The target was a DUF1795 domain-containing protein from Nocardioides.

Target sequence: MPAGWEVHDRPAEGALLVVREPAGADPPAFRANLVVTAVPVGGLSFRDWQAGSDEILARALEDYLLVDLERLSVGGRPGGRRLAHHAGPRGEALTLEQWVTLVDGVGHTLTATVATGRYDELADLLATAAASWRPDPLGGTGAR

Starting minibinder sequence: DDDDDDEELEEKKKKRIREVVKELIKEAKDQEDDEEKALLMKAFLKVLGAYLKVNFGIKVEDLQ

Predicted structure:
Amino acid sequence: MPAGWEVHDRPAEGALLVVREPAGADPPAFRANLVVTAVPVGGLSFRDWQAGSDEILARALEDYLLVDLERLSVGGRPGGRRLAHHAGPRGEALTLEQWVTLVDGVGHTLTATVATGRYDELADLLATAAASWRPDPLGGTGAR
Amino acid sequence: DDDDDDEELEEKKKKRIREVVKELIKEAKDQEDDEEKALLMKAFLKVLGAYLKVNFGIKVEDLQ
Repeated sequence: MPAGWEVHDRPAEGALLVVREPAGADPPAFRANLVVTAVPVGGLSFRDWQAGSDEILARALEDYLLVDLERLSVGGRPGGRRLAHHAGPRGEALTLEQWVTLVDGVGHTLTATVATGRYDELADLLATAAASWRPDPLGGTGAR
Repeated sequence: DDDDDDEELEEKKKKRIREVVKELIKEAKDQEDDEEKALLMKAFLKVLGAYLKVNFGIKVEDLQ
């Protein structure tokens, strides 16, 4: 995870980990963050999991625009990456970037959110965090 | 009243997002004939719910 960012272990239902850009003395208008989720997805194919995810994001998020979908290794496993833009409820121009993988019927997602105007500044830091991310096989995610 | 400022617009947009999520939850429950699709929709909604809570403080309590 990015050095110096604030780590919140299980800060909200469904979020295993939240990592936030430090507020500091001059906090950004939108604090960049990374959210880890792990949810059961059954035996659905990766393709169908990602197509369904994109449909739901597009319905819920204003001005959602899918920019890129690619397959790549995530945590040493086959996975994918999504890059998209949307408007936040305060009129923010936001970029979400997700890295996803399936492990034994569990969908693991690392979601980064940044202000769109800062994506070029933060992109390498986010990619480095994703490259070092090792999704935990979670036997407990189905217990909820 | 003079509450047509940015805060009122923000809350209106948050309300829209909550209504869309409620609609999606209902659609997931209506997938009784396809348990894998219903599970998948619930999975999508849990990821979206976490996203909305973390970034916008939007609480979606009906995801169970």

All structures and binding effects described here, however plausible, were computed rather than measured.

Taken alone, the K13R variant was predicted to bind more tightly than the starting design. In the binder's first helix, K13 had formed a salt bridge with target E62 and rested against P89. Arginine kept the bridge and lay against target E62 and G91, while several contacts shifted elsewhere. Its broad, positively charged tip may have suited this acidic loop position better. K13R was carried forward as the best design so far.

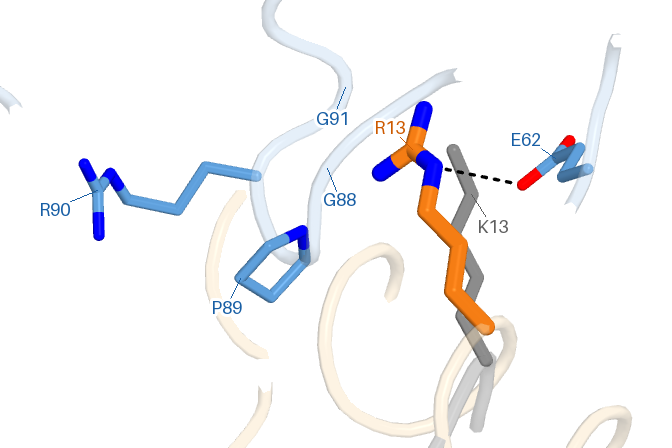
K13R beside target E62, P89 and G91, with the old side chain in gray, the new one in orange and target residues in blue. Here and below, any dashes link polar atoms that lie close in one sampled model; only those that persist from model to model count as bonds in the text.

V20W, also in the first helix, was expected to lower affinity. Tryptophan touched the same target residues as valine, R59 and A60, but the salt bridge between binder E23 and target R59 disappeared. The large ring may have disturbed that pairing without finding a new partner, and valine was retained.

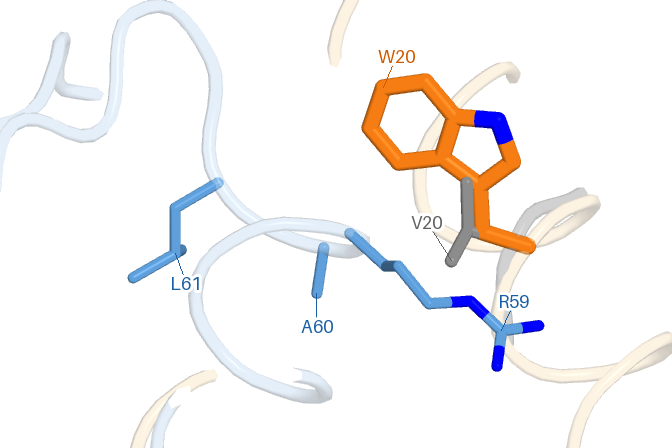
V20W beside target R59, A60 and L61.

Computationally, the binder carrying L39I bound comparably to the best design so far. In the second helix, leucine had touched target P40 and V41, whereas isoleucine reached only V41. Either hydrophobic shape seemed adequate, and the mutation was not adopted.

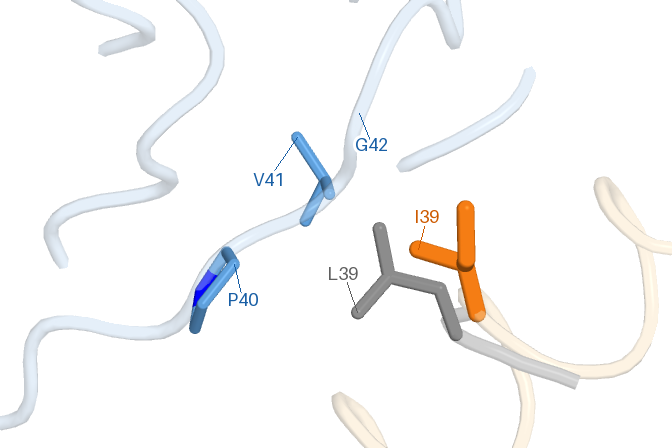
L39I beside target P40, V41 and G42.

The candidate R13E/F44M/K46P was probably indistinguishable from the best design so far in predicted binding. Binder E13 replaced the salt bridge to target E62 with a like-charge approach. In the second helix, M44 kept phenylalanine's contacts with target S53 and I56 but exchanged G52 for L57, and P46 touched target V39 as lysine had. A new salt bridge between binder E10 and target R90 may have offset the charge reversal, although the effects could not be separated. None was kept.

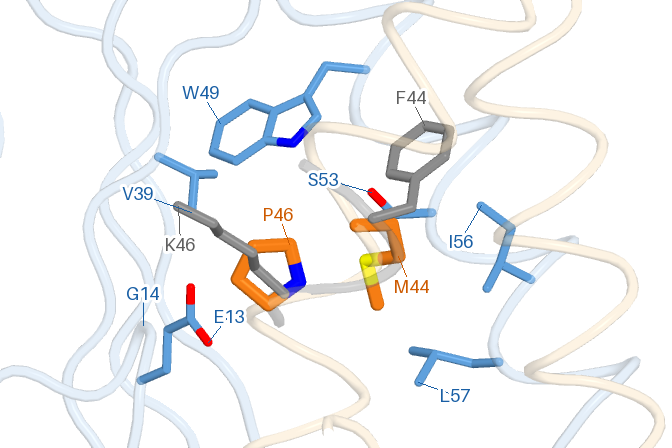
F44M and K46P with target V39, W49, S53, I56 and L57.

On its own, L24I gave a variant modelled to bind about as tightly as the best design so far. Isoleucine preserved the contacts that this first-helix leucine made with target I56 and R59, suggesting that a hydrophobic side chain of the same size could serve equally well. Leucine stayed.

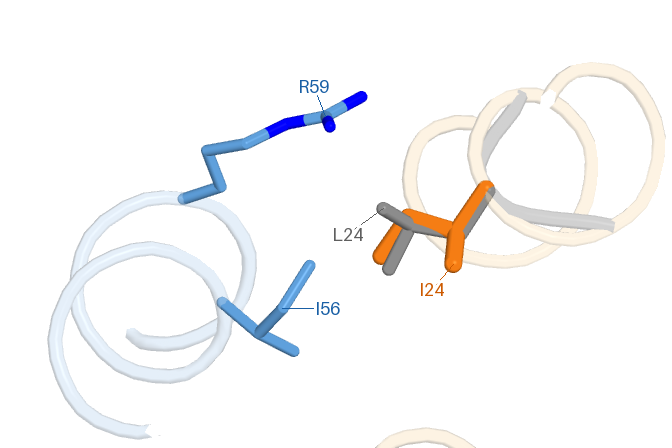
L24I beside target I56 and R59.

E10L was expected to reduce affinity and was discarded. Glutamate, early in the first helix, had touched target P89, and leucine touched R90 as well. Leucine could not complement that arginine's charge, however, and the binder also lost the E23 salt bridge to target R59 and the V47 contact with target V39. Either the missing charge or these distant changes could have mattered.

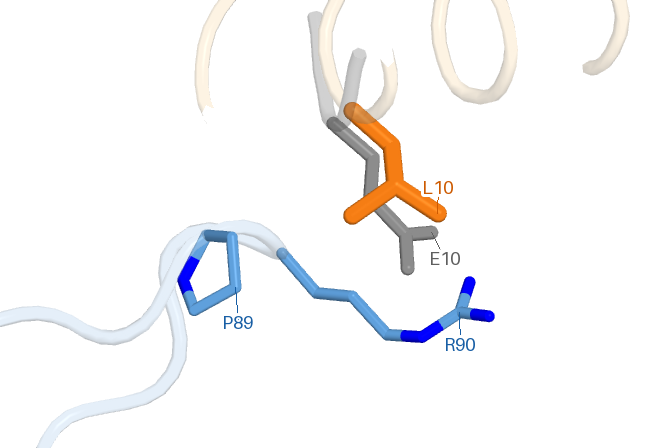
E10L beside target P89 and R90.

In the calculations, the binder carrying E27Q/V47A/F56M compared unfavorably with the best design so far. Q27, in the first helix, gave up the salt bridge and only grazed target R59. In the second helix, A47 lost valine's contact with target V39, and M56 kept target G88 and P89 but no longer reached L61 or H86. Reduced hydrophobic coverage was a plausible cause, but no single mutation could be blamed, and all were dropped.

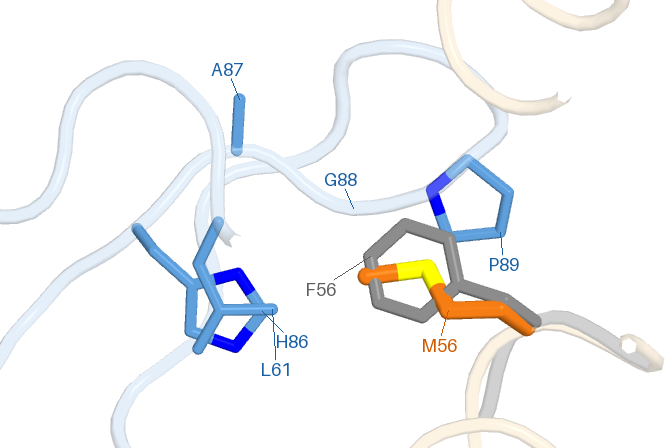
F56M with target L61, H86, G88 and P89.

Predicted binding for E10F/E23Q/L24A was probably looser than for the best design so far. F10 added target R90 to the existing P89 contact, but Q23 lost the salt bridge to target R59, and A24 scarcely reached I56 or R59. The candidate thus gave up both charge pairing and nonpolar contact around the same arginine, which may have explained the decline. It was set aside.

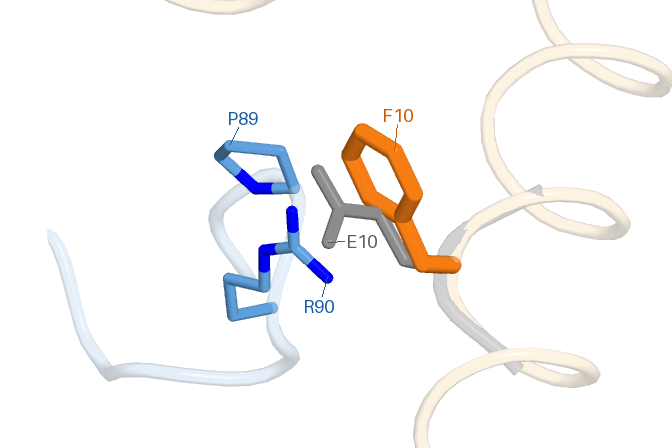
E10F beside target P89 and R90.

The L24W/E36V/L52K variant was predicted to bind far less tightly than the best design so far and was rejected. Previously, binder L24 had lain against target I56 and R59, while E36 and L52 in the second helix had only brushed target G43 and L44, and L61, respectively. The variant could not be placed reliably on the target, so its contacts offered no explanation. Crowding by tryptophan and a charge introduced near a hydrophobic surface were both possibilities.

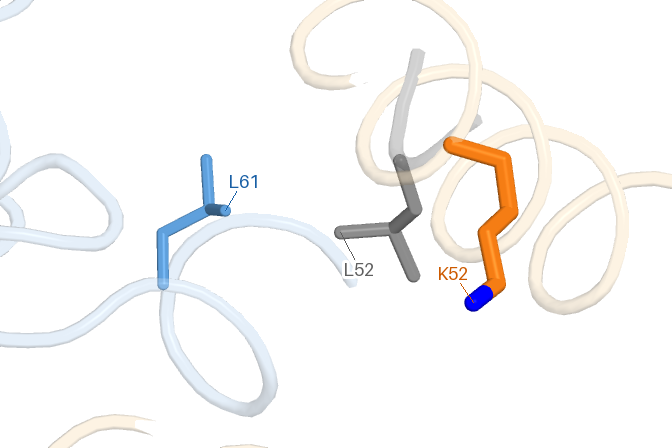
L52K near target L61, with the variant laid onto the earlier design's pose.

K59N was expected to leave affinity intact. Neither lysine nor asparagine at this position, in the loop after the binder's second helix, made persistent contact with the target. The charge there appeared to matter little, and the mutation was not retained.

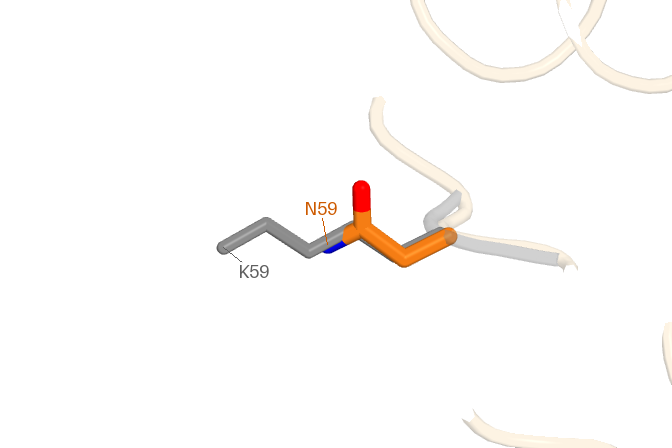
K59N, with no target residue close enough to be drawn.

Computationally, the F56Y binder performed much like the best design so far. Tyrosine preserved the ring's contacts with target L61, H86, G88 and P89 and added hydrogen bonds to H86 and the A87 backbone. Meanwhile, binder Y51 lost its hydrogen bond to target T113. The new bonds may merely have repaid the cost of removing water from the hydroxyl, and phenylalanine remained.

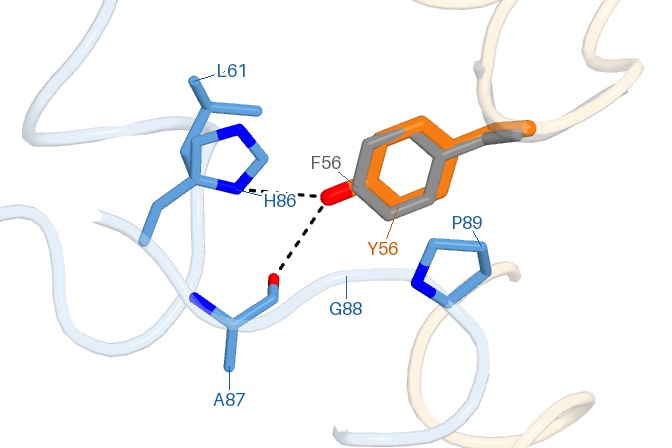
F56Y with target L61, H86, A87, G88 and P89.

The combination R13E/E27Q/E36M probably bound more loosely in the model than the best design so far. Binder E13 again put a negative charge near target E62, and Q27 held target R59 by a hydrogen bond instead of a salt bridge. M36 turned a marginal contact into closer packing with target G42, G43 and L44. Repulsion may have contributed, but the earlier candidate with R13E had shown no net loss, so the reversal alone was not an established cause. These mutations were left behind.

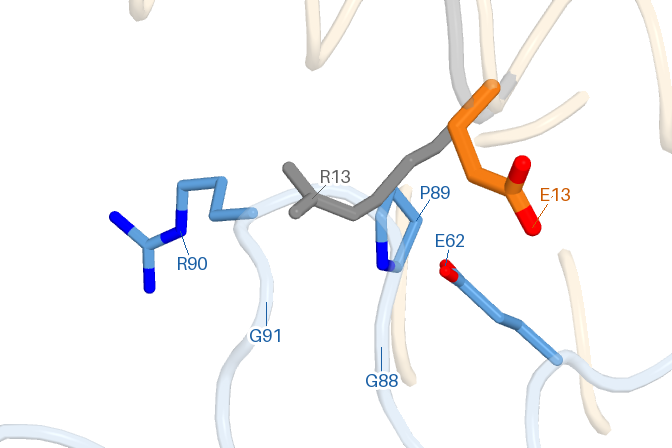
R13E with target E62, P89, R90 and G91.

By itself, L24S gave a variant predicted to bind less tightly than the best design so far. Serine formed a hydrogen bond to target R59 but lost leucine's packing against I56 and R59, and the neighboring binder E23 lost its salt bridge. Together with the tolerance for isoleucine, this suggested that the position needed moderate hydrophobic bulk. Leucine was kept.

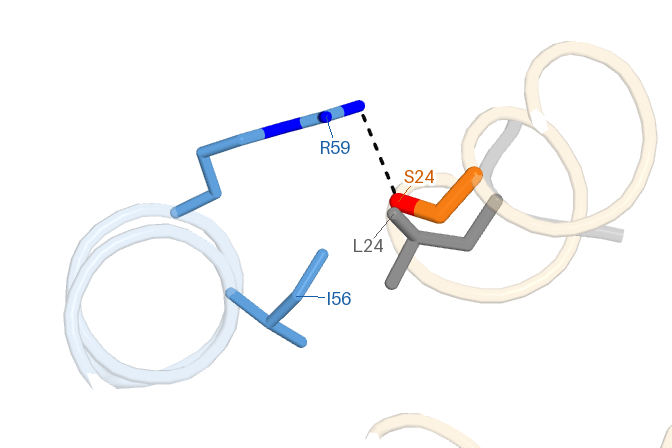
L24S beside target I56 and R59.

I17V was expected to preserve affinity. Both side chains at this first-helix position made only glancing contact with target A60, so removing a methyl group presumably cost little. The best design so far was unchanged.

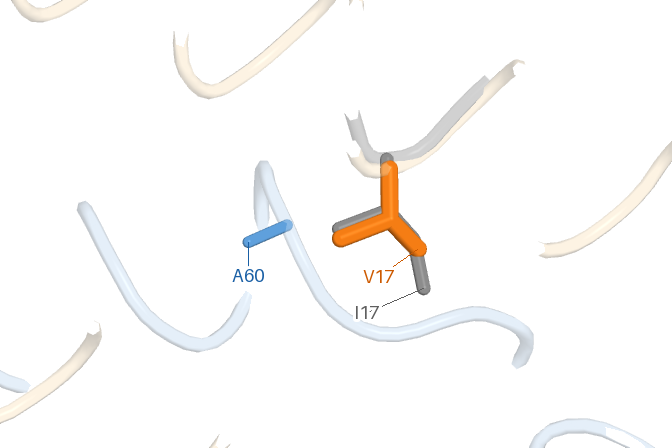
I17V near target A60.

As computed, the binder carrying E27Y bound on a par with the best design so far. The salt bridge to target R59 was lost, and tyrosine found no lasting partner. That bridge therefore seemed dispensable, perhaps because binder E23 still paired with the same arginine. This also made E27Q a less likely sole cause of the earlier declines. E27Y was not adopted.

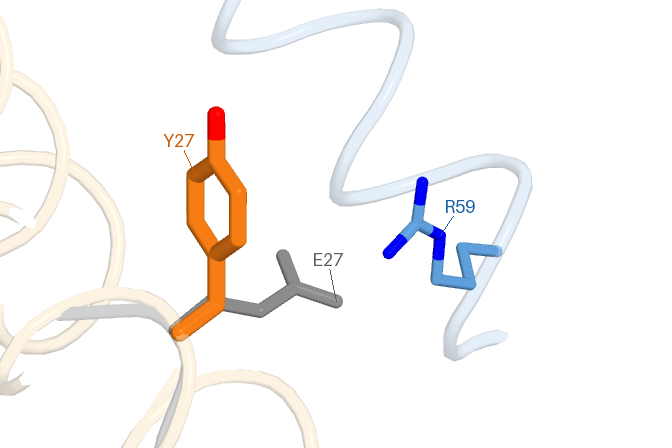
E27Y near target R59.

For I17M/L40F/V54A, predicted binding was probably no different from that of the best design so far. M17 remained peripheral, skimming target A60 and L61. In the second helix, F40 extended leucine's contact with target L44 to W49, G52 and I56. A54 lost valine's packing against the target's strand residues V18, N33 and V35, showing only a backbone hydrogen bond to R20. A gain at one end of the helix may have balanced a loss at the other. None was carried forward.

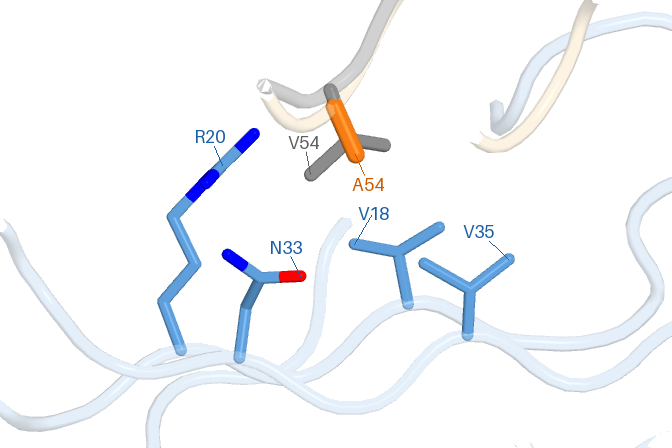
V54A with target V18, R20, N33 and V35.

The L24I/N55Y/F56W variant was modelled to bind much less tightly than the best design so far and was discarded. I24 touched target I56 but no longer R59. At the end of the second helix, Y55 lay against target F30, N33 and T113 but lacked asparagine's hydrogen bonds to the latter two. W56 kept target G88 and P89 while losing L61 and H86. Since L24I alone had been tolerated, the adjacent large rings were the likelier cause, although their shares could not be distinguished.

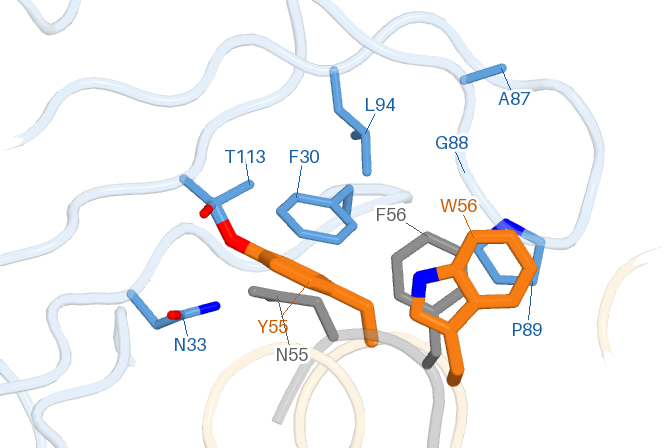
N55Y and F56W with target F30, N33, G88, P89 and T113.

Y51Q was expected to weaken affinity. From the second helix, tyrosine had contacted target L61, H86, L96, T111 and T113, with hydrogen bonds to H86 and T113. Glutamine touched only T111. This largely strand-lined site appeared to favor a ring that could both fill space and present a polar tip, so tyrosine was retained.

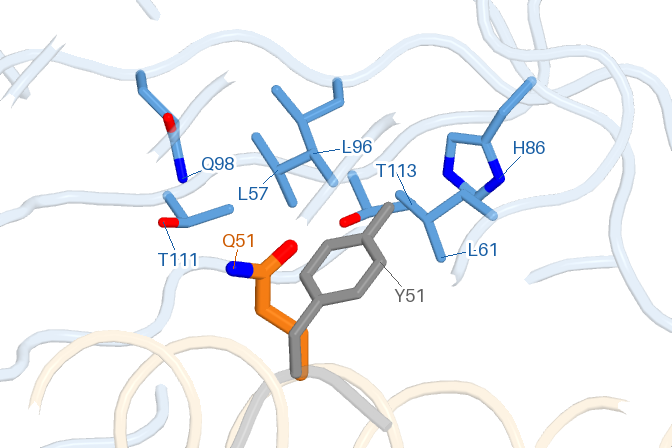
Y51Q with target L61, H86, L96, T111 and T113.

Computationally, the binder carrying F44G/G57E/E61S compared favorably with the best design so far. G44 surrendered phenylalanine's packing against target G52, S53 and I56, leaving only slight contact with I56. In the binder's terminal loop, position 57 had no stable target contact before or after. S61, unlike the glutamate it replaced, formed hydrogen bonds to target E13, including one involving backbone. Removing a negative charge near that acidic residue while adding a hydrogen-bond donor was a plausible benefit, and losing the ring may have let the helix settle differently. No mutation was isolated, and all three were carried forward.

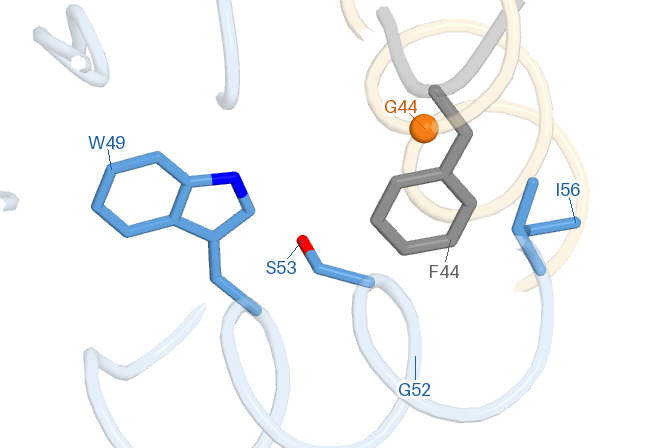
F44G with target W49, G52, S53 and I56.

The best design overall was therefore K13R/F44G/G57E/E61S, which had a confidently modelled interface and was predicted to bind far better than the starting design.

Final sequence: DDDDDDEELEEKRKKRIREVVKELIKEAKDQEDDEEKALLMKAGLKVLGAYLKVNFEIKVSDLQ

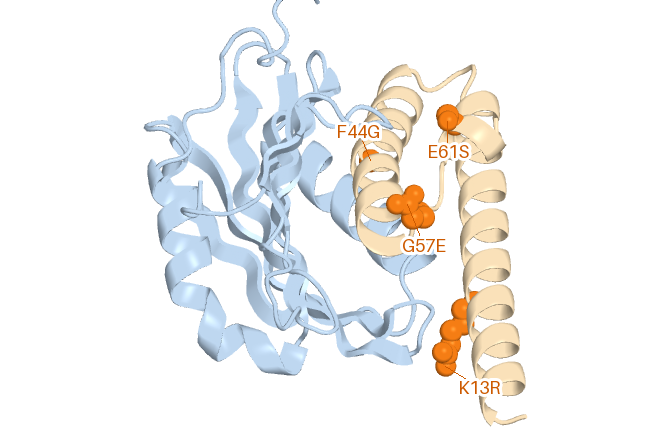
The whole final complex, with the target in pale blue, the binder in pale orange and side chains that differ from the start as orange spheres.

Taken together, the predictions favored a binder that filled the target site around L61, H86, L96 and T111 with tyrosine at position 51 and covered target I56 and R59 with leucine or isoleucine at 24. Phenylalanine or tyrosine suited binder position 56, against target H86, G88 and P89, and compact valine suited position 20. Asparagine at 55, hydrogen-bonded to target N33 and T113, appeared worth preserving, although it was never changed alone.

Around this core, the predictions favored complementary polar groups: arginine at binder position 13 for target E62, glutamate at 10 near target R90, and possibly serine at 61 for target E13. Of the binder glutamates facing target R59, E27 was replaceable, whereas loss of the E23 bridge repeatedly accompanied weaker predicted binding. Binder positions 17, 39 and 59 tolerated the changes tried, and 44 did not require a ring. The changes to avoid, on these predictions, were tryptophan at 20, leucine at 10, small or polar replacements at 24 and 51, and, less certainly, enlarging 55 and 56 together or combining tryptophan at 24 with valine at 36 and lysine at 52.